The starting design is an antibody Fv that sits across helices and loops of competence protein ComEA from Oceanospirillales. Every structure and binding effect described here is computed, not measured.

Target sequence: MIKHFFTALLVLILSTSSMAFAEGKSAKININTASAKTLDKELKYVGETIAKRIVEYRRKHGNFSSIEELSNVRGIGKKVVEANKKNVVVQ

Starting design: VH: QVQLVQSGAEVKKPGSSVKVSCKASGGSFIYYGISWVRQAPGQGLEYLGEVKPQSGVTNYNKKFKGRVTITADKSTSTAYMELSSLRSEDTAVYYCARDDGDSVDYSIIMAYWGQGTMVTVSS VL: DVVMTQSPLSLPVTLGQPASISCRSSQSLTDSSGNTYLNWFQQRPGQSPRRLIYKVSERDSGVPDRFSGSGSGTDFTLKISRVEAEDVGVYYCMQDVSDPITFGQGTKLEIK

This is the structural model for those sequences.
Amino acid sequence: MIKHFFTALLVLILSTSSMAFAEGKSAKININTASAKTLDKELKYVGETIAKRIVEYRRKHGNFSSIEELSNVRGIGKKVVEANKKNVVVQ
Amino acid sequence: QVQLVQSGAEVKKPGSSVKVSCKASGGSFIYYGISWVRQAPGQGLEYLGEVKPQSGVTNYNKKFKGRVTITADKSTSTAYMELSSLRSEDTAVYYCARDDGDSVDYSIIMAYWGQGTMVTVSS
Amino acid sequence: DVVMTQSPLSLPVTLGQPASISCRSSQSLTDSSGNTYLNWFQQRPGQSPRRLIYKVSERDSGVPDRFSGSGSGTDFTLKISRVEAEDVGVYYCMQDVSDPITFGQGTKLEIK
Repeated sequence: MIKHFFTALLVLILSTSSMAFAEGKSAKININTASAKTLDKELKYVGETIAKRIVEYRRKHGNFSSIEELSNVRGIGKKVVEANKKNVVVQ
Repeated sequence: QVQLVQSGAEVKKPGSSVKVSCKASGGSFIYYGISWVRQAPGQGLEYLGEVKPQSGVTNYNKKFKGRVTITADKSTSTAYMELSSLRSEDTAVYYCARDDGDSVDYSIIMAYWGQGTMVTVSS
Repeated sequence: DVVMTQSPLSLPVTLGQPASISCRSSQSLTDSSGNTYLNWFQQRPGQSPRRLIYKVSERDSGVPDRFSGSGSGTDFTLKISRVEAEDVGVYYCMQDVSDPITFGQGTKLEIK
């Protein structure tokens, strides 16, 4: 459907607006609610495999309480956490 | 310098349990998963599972489900692997291996290895 | 489980000549983002394994540049451009895309 471009653009605009509360000029990603596809797309140095691990981790062990807790996911280390900490929120 | 020092060799009877320790030194402990891998005499490498020492979160190979327990003690920087209901085919060298968590583009699994612990199960 | 199949299992090589070790996986190790989770380990006689290469082709620190990795999808190769005496040992490929982590059977490299 041709509407995918409009839908994607609208989602980006809405994400920017709804995330302005989160203190950044950039849209921020909620790691407790974002889909694996969104995590793959939006997190630096996180691809499909690692994104699926993030979702599986929170399903098994409960919501993240901080960005640093991402390091409990296999394939995510200190530098990956630091690269993303300005782009991420937890709820 | 990252070092992993494992406990000494063990001789066990069938049906008993063994607990191997792996003390890590050097580097940050917060982001480093510790995996356990074994190698039977003359055989290849076989993954048992892993633990994240900070949280105690584990992931086990299903082949060993119910027999393997992997833990970590953050205060001593030591990981443990316990294998129960031992059989002769569990005779192997058991290795711990630690990830390198400092890479920006991918946490590098099994970057550093312990010296191995020989576990012999004999009747 | 992802099955990792190495070939050959025994590889006699003349000093100074190239060596090539094949690793094939039962499923793709490359995800939809283009990341590939294939590693190579070396185990010298009497020693613990040592990681040589991660992410198909990235040499670990201290690994000589005569070691190179290549491949994608299900087919991967470790090459040694000129074999030296210290290269004797067993080489393992390993996948970290799917649980459980699995290794190939190993390729024993020997000097003939």

Numbering is sequential along each chain. Binder residues carry a VH or VL label, and unlabelled residues belong to the target.

Three acidic residues, VH Glu50, VL Asp96 and VL Asp99, form salt bridges with Arg74. CDR-H2 lies against Ser71 and Asn72, CDR-H3 makes backbone hydrogen bonds with Gly75 and Lys78, and CDR-L1 covers Glu48 and Thr49. Each mutant is built on and compared with the current lead, initially this design.

VH Gly101Tyr/VL Asp31Tyr is predicted to be very harmful. Originally, VH Gly101 bonds to the Lys78 backbone and VL Asp31 hydrogen-bonds to Thr49. Bulky rings may not fit these close approaches, but the mutant cannot be placed reliably, so its contacts are unknown.

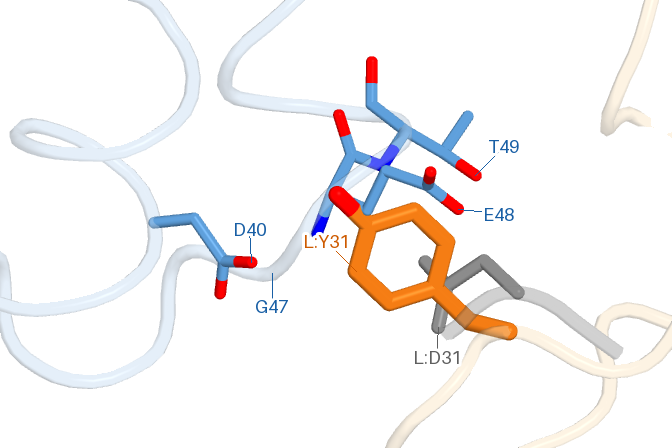
VL Asp31Tyr is overlaid on the starting pose near Glu48 and Thr49, with the old side chain gray, the new one orange and target residues blue. Throughout, dashed lines are the polar contacts of just the one model drawn; the text counts only contacts that most of the models share.

VL Ser33Arg/Val97Ile is expected to help and becomes the current lead. VL Arg33 replaces a hydrogen bond to Asp40 with a salt bridge, giving up contacts with Gly47 and Glu48. VL Ile97 gains a backbone hydrogen bond to Arg53, which valine only grazes. Either substitution could supply the benefit.

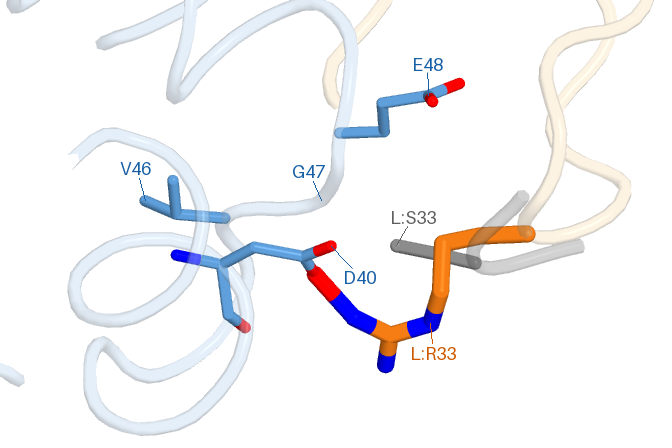
VL Ser33Arg is shown with Asp40, Gly47 and Glu48.

With VH Val57Lys/Val104Met, predicted binding is greatly reduced. VH Lys57 still rests against the target's Tyr57 and His61, while VH Met104 keeps Tyr45 and Lys79 and adds Val80. VH Tyr47 loses a hydrogen bond to Arg74, but the contacts otherwise explain little.

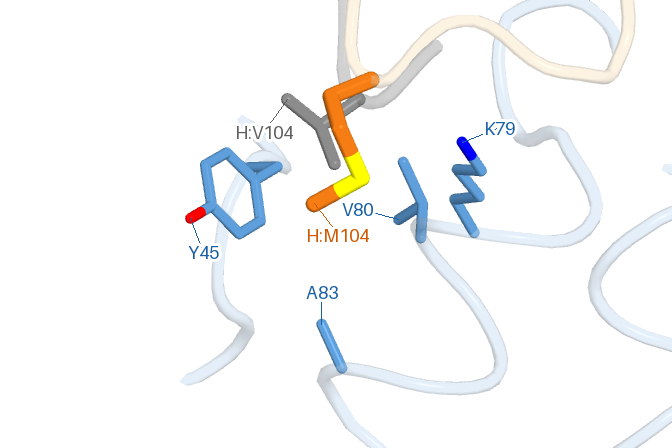
VH Val104Met is shown with Tyr45, Lys79 and Val80.

VH Ser55Thr/VL Ser98Val leaves predicted binding essentially unchanged and is not kept. Threonine preserves the hydroxyl and the hydrogen bond to Asn72 while also touching Glu69. VL position 98 makes no lasting contact either way.

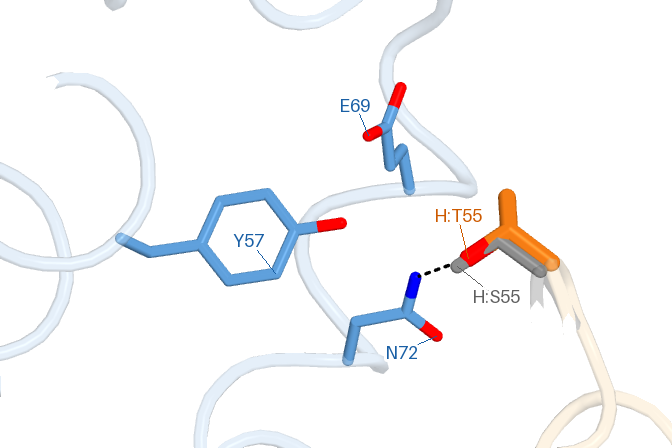
VH Ser55Thr appears beside Glu69 and Asn72.

VH Ser28Glu/VH Lys52Trp/VL Arg33Ser is a better predicted binder and takes over as the current lead. VH Glu28 reaches Lys78 with a new salt bridge, and VH Trp52 lies against both Asn72 and Arg74, where lysine meets only Asn72. These gains plausibly outweigh losing the Asp40 salt bridge as VL position 33 reverts.

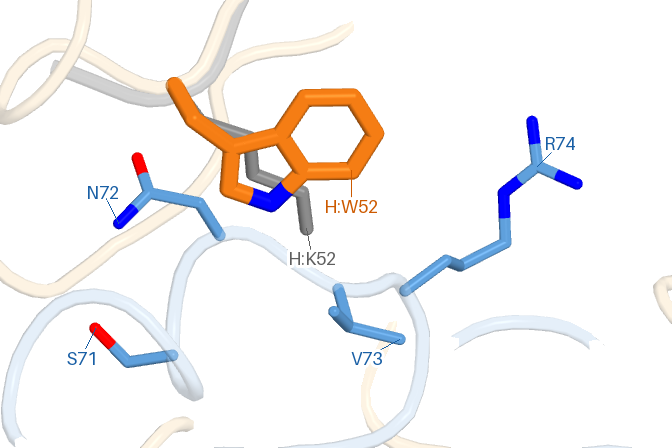
VH Lys52Trp is shown with Ser71, Asn72 and Arg74.

The predicted effect of VH Asn59Trp/Ser103Phe/Val104Asp is strongly negative. Both new rings merely brush the target. VH Asp104 keeps Tyr45 but loses Lys79 despite their opposite charges, and the backbone bond from VH Gly101 to Lys79 disappears. A short carboxylate may be a poor replacement for valine's nonpolar surface.

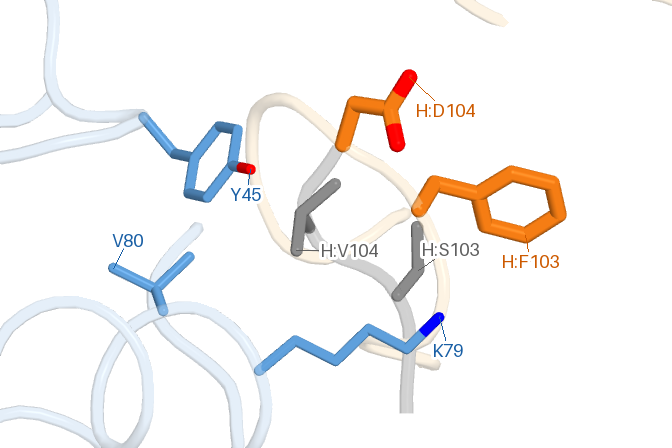
VH Ser103Phe/Val104Asp is drawn with Tyr45, Lys79 and Val80.

VH Glu28Ser/Trp52Asn is expected to hurt badly. The Lys78 salt bridge goes, and VH Asn52 gains a bond to the Ser71 backbone but no longer covers Arg74. That arginine also loses its hydrogen bond with VH Tyr47.

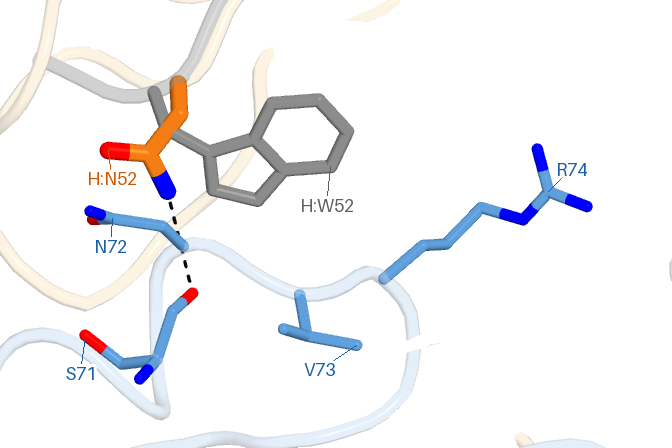
VH Trp52Asn appears with Ser71, Asn72 and Arg74.

VH Ser55Lys/Gly101Gln/Val104Gln is predicted to be harmless but no advance, so the current lead stays. VH Lys55 trades hydrogen bonds with Asn72 for a salt bridge to Glu69. VH Gln101 retains the backbone bonds to Lys78 and Lys79, so glycine seems dispensable, and VH Gln104 preserves valine's packing while hydrogen-bonding to Tyr45.

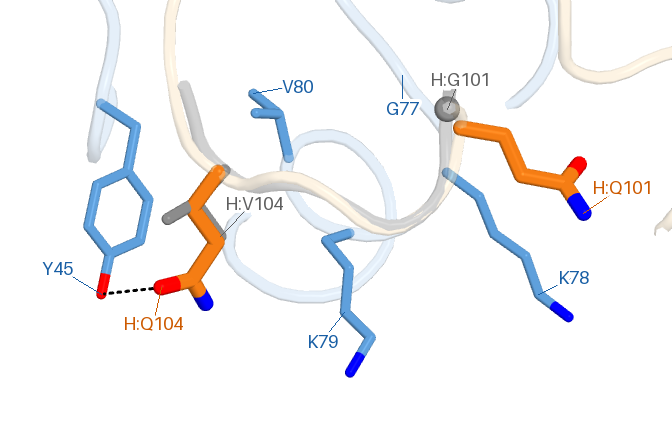
VH Gly101Gln/Val104Gln is shown with Tyr45, Lys78 and Lys79.

For VH Glu28Ser/VH Gln54Gly/VL Tyr37Phe, predicted binding is about the same, and the mutant is set aside. The Lys78 salt bridge and a hydrogen bond to Asn72 vanish, while VL Phe37 keeps Thr49 and adds Ile50. Since VH Glu28Ser is tolerated here, VH Trp52Asn is the likelier cause of their earlier joint decline.

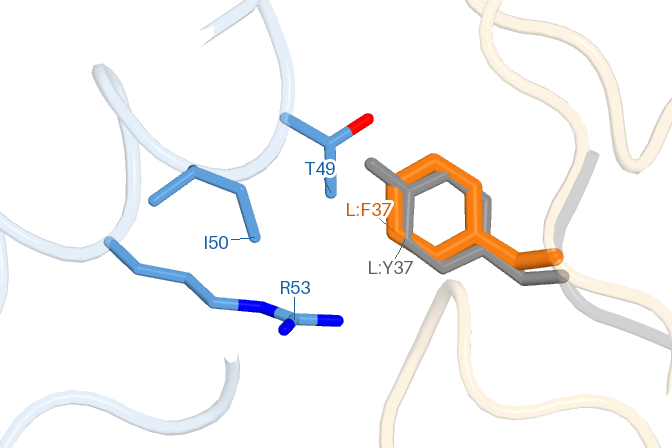
VL Tyr37Phe is drawn with Thr49, Ile50 and Arg53.

VH Thr58Glu/VL Tyr37His is a poorer predicted binder. VH position 58 remains peripheral and VL His37 still meets Thr49, but VL Ile97 loses its bond to Arg53. A smaller, more polar ring may suit this patch less well, though the added charge could also matter.

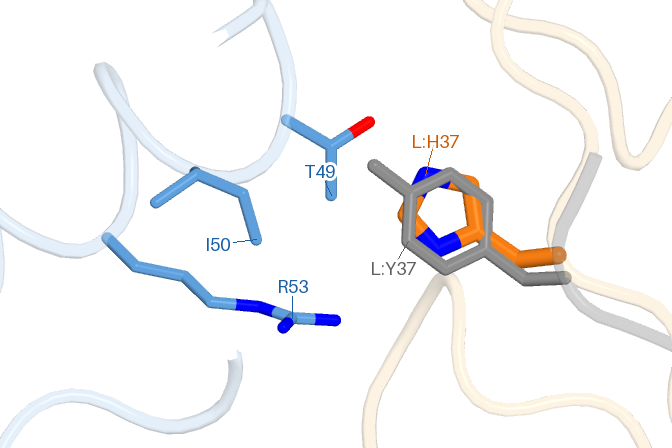
VL Tyr37His is drawn with Thr49, Ile50 and Arg53.

With VH Trp52His/VL Tyr37Phe, predicted binding is improved, and both substitutions enter the current lead. VH His52 keeps the packing against Asn72 and Arg74 and adds a hydrogen bond to the Ser71 backbone, while VL Phe37 holds Thr49. Histidine seems to combine tryptophan's flat face with asparagine's polar contact, although it is not tested alone.

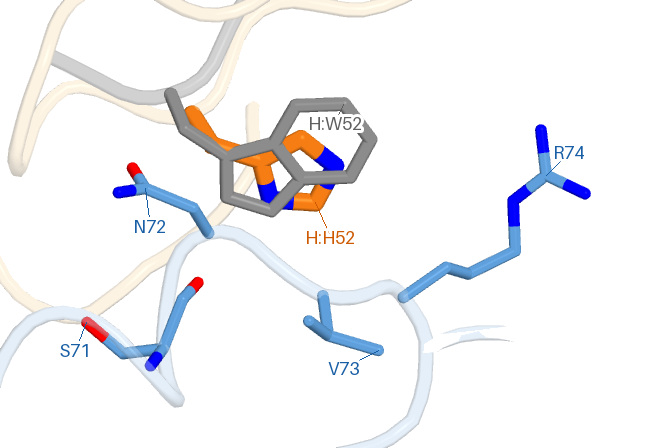
VH Trp52His appears with Ser71, Asn72 and Arg74.

VH Gly101Ser/VL Phe37Val/VL Ile101Asp is predicted to be harmful. VH Ser101 keeps the backbone bonds, but the short VL Val37 falls away from Thr49. VL Asp101 swaps packing against Arg74 for a salt bridge while VL Asp99 loses its own, suggesting that another acid simply competes for the arginine.

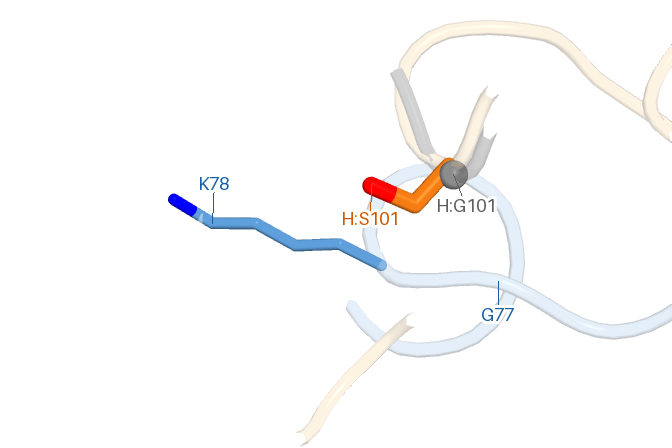
VH Gly101Ser is shown beside Gly77 and Lys78.

VH His52Asn/VL Ile101Tyr is a far poorer predicted binder. VH Asn52 hydrogen-bonds to Asn72 but lacks histidine's contacts with Ser71 and Arg74, and VH Tyr31 leaves Glu68 and Lys78. A new hydrogen bond from VL Tyr101 to Arg74 apparently does not compensate.

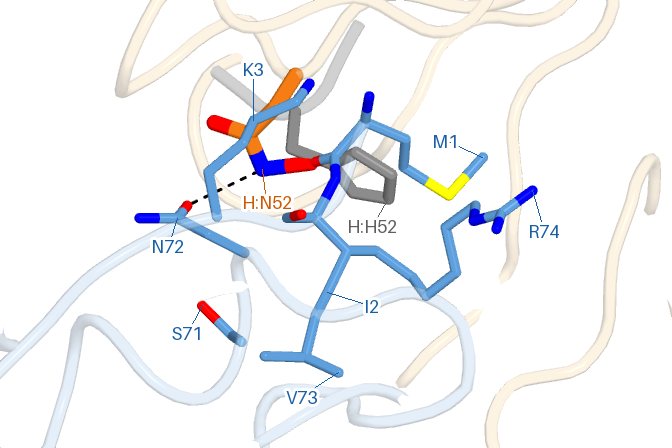
VH His52Asn is drawn with Ser71, Asn72 and Arg74.

The predicted effect of VH His52Leu/Val104Tyr is negative. VH Leu52 retains only Asn72, losing Ser71 and Arg74, whereas VH Tyr104 keeps valine's partners. This points toward the leucine, which offers neither a ring nor a polar side chain.

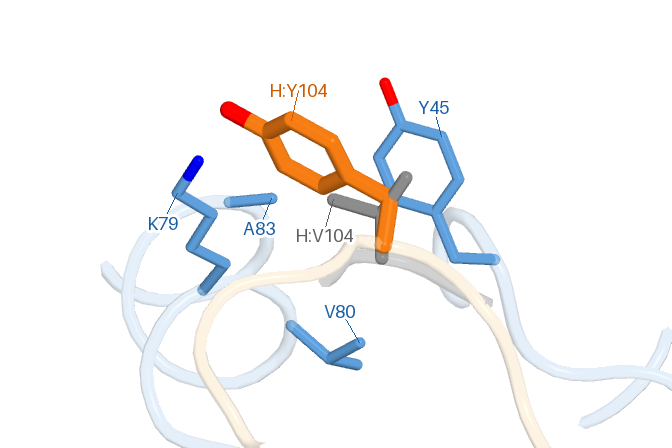
VH Val104Tyr appears with Tyr45, Lys79 and Val80.

VH Glu28Ser/VH Val104Ile/VL Ser33Asp leaves predicted binding roughly unchanged and is not adopted. VH Ser28 holds Lys78 by a hydrogen bond instead of a salt bridge, and VH Ile104 packs as valine does. VL Asp33 puts a like charge near Asp40 but keeps its bond to the Glu48 backbone.

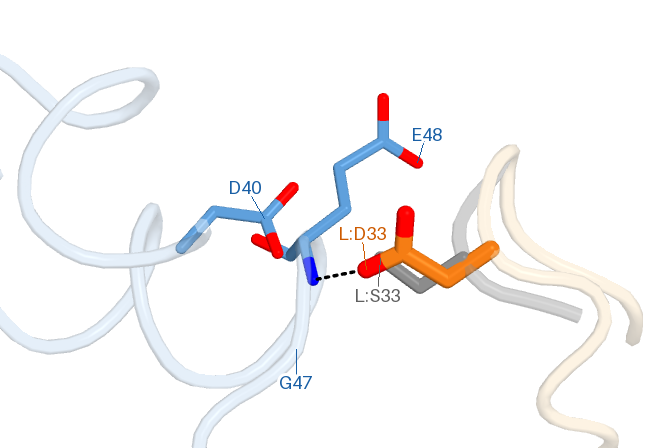
VL Ser33Asp is shown with Asp40, Gly47 and Glu48.

The best design overall carries VH Ser28Glu/Lys52His and VL Tyr37Phe/Val97Ile. It is a far better predicted binder than the start, with a confidently modelled interface.

Final design: VH: QVQLVQSGAEVKKPGSSVKVSCKASGGEFIYYGISWVRQAPGQGLEYLGEVHPQSGVTNYNKKFKGRVTITADKSTSTAYMELSSLRSEDTAVYYCARDDGDSVDYSIIMAYWGQGTMVTVSS VL: DVVMTQSPLSLPVTLGQPASISCRSSQSLTDSSGNTFLNWFQQRPGQSPRRLIYKVSERDSGVPDRFSGSGSGTDFTLKISRVEAEDVGVYYCMQDISDPITFGQGTKLEIK

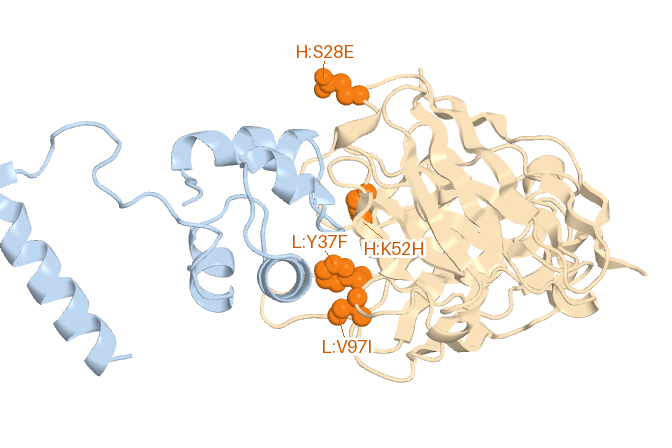
The final complex shows the target in pale blue, the binder in pale orange and side chains that differ from the start as orange spheres.

The predictions favor a binder that surrounds Arg74 with both charge and packing: acids at VH 50 and VL 99, a hydrogen bond from VH Tyr47, and isoleucines at VH 109 and VL 101. At VH 52 they favor an aromatic ring spanning Asn72 and Arg74, preferably histidine, which also reaches Ser71.

Around that center, they favor phenylalanine or tyrosine at VL 37 against Thr49, small polar CDR-L1 residues along Glu48, and backbone bonds from VH 101 to Lys78 and Lys79. VH 104 is best kept against both Tyr45 and Lys79, with valine, isoleucine or glutamine tolerated. The salt bridge from VH 28 appears optional.

Because substitutions come in groups, the warnings are inferences: avoid asparagine or leucine at VH 52, smaller side chains at VL 37, aspartate at VH 104, extra acid beside Arg74, and tyrosines placed together at VH 101 and VL 31.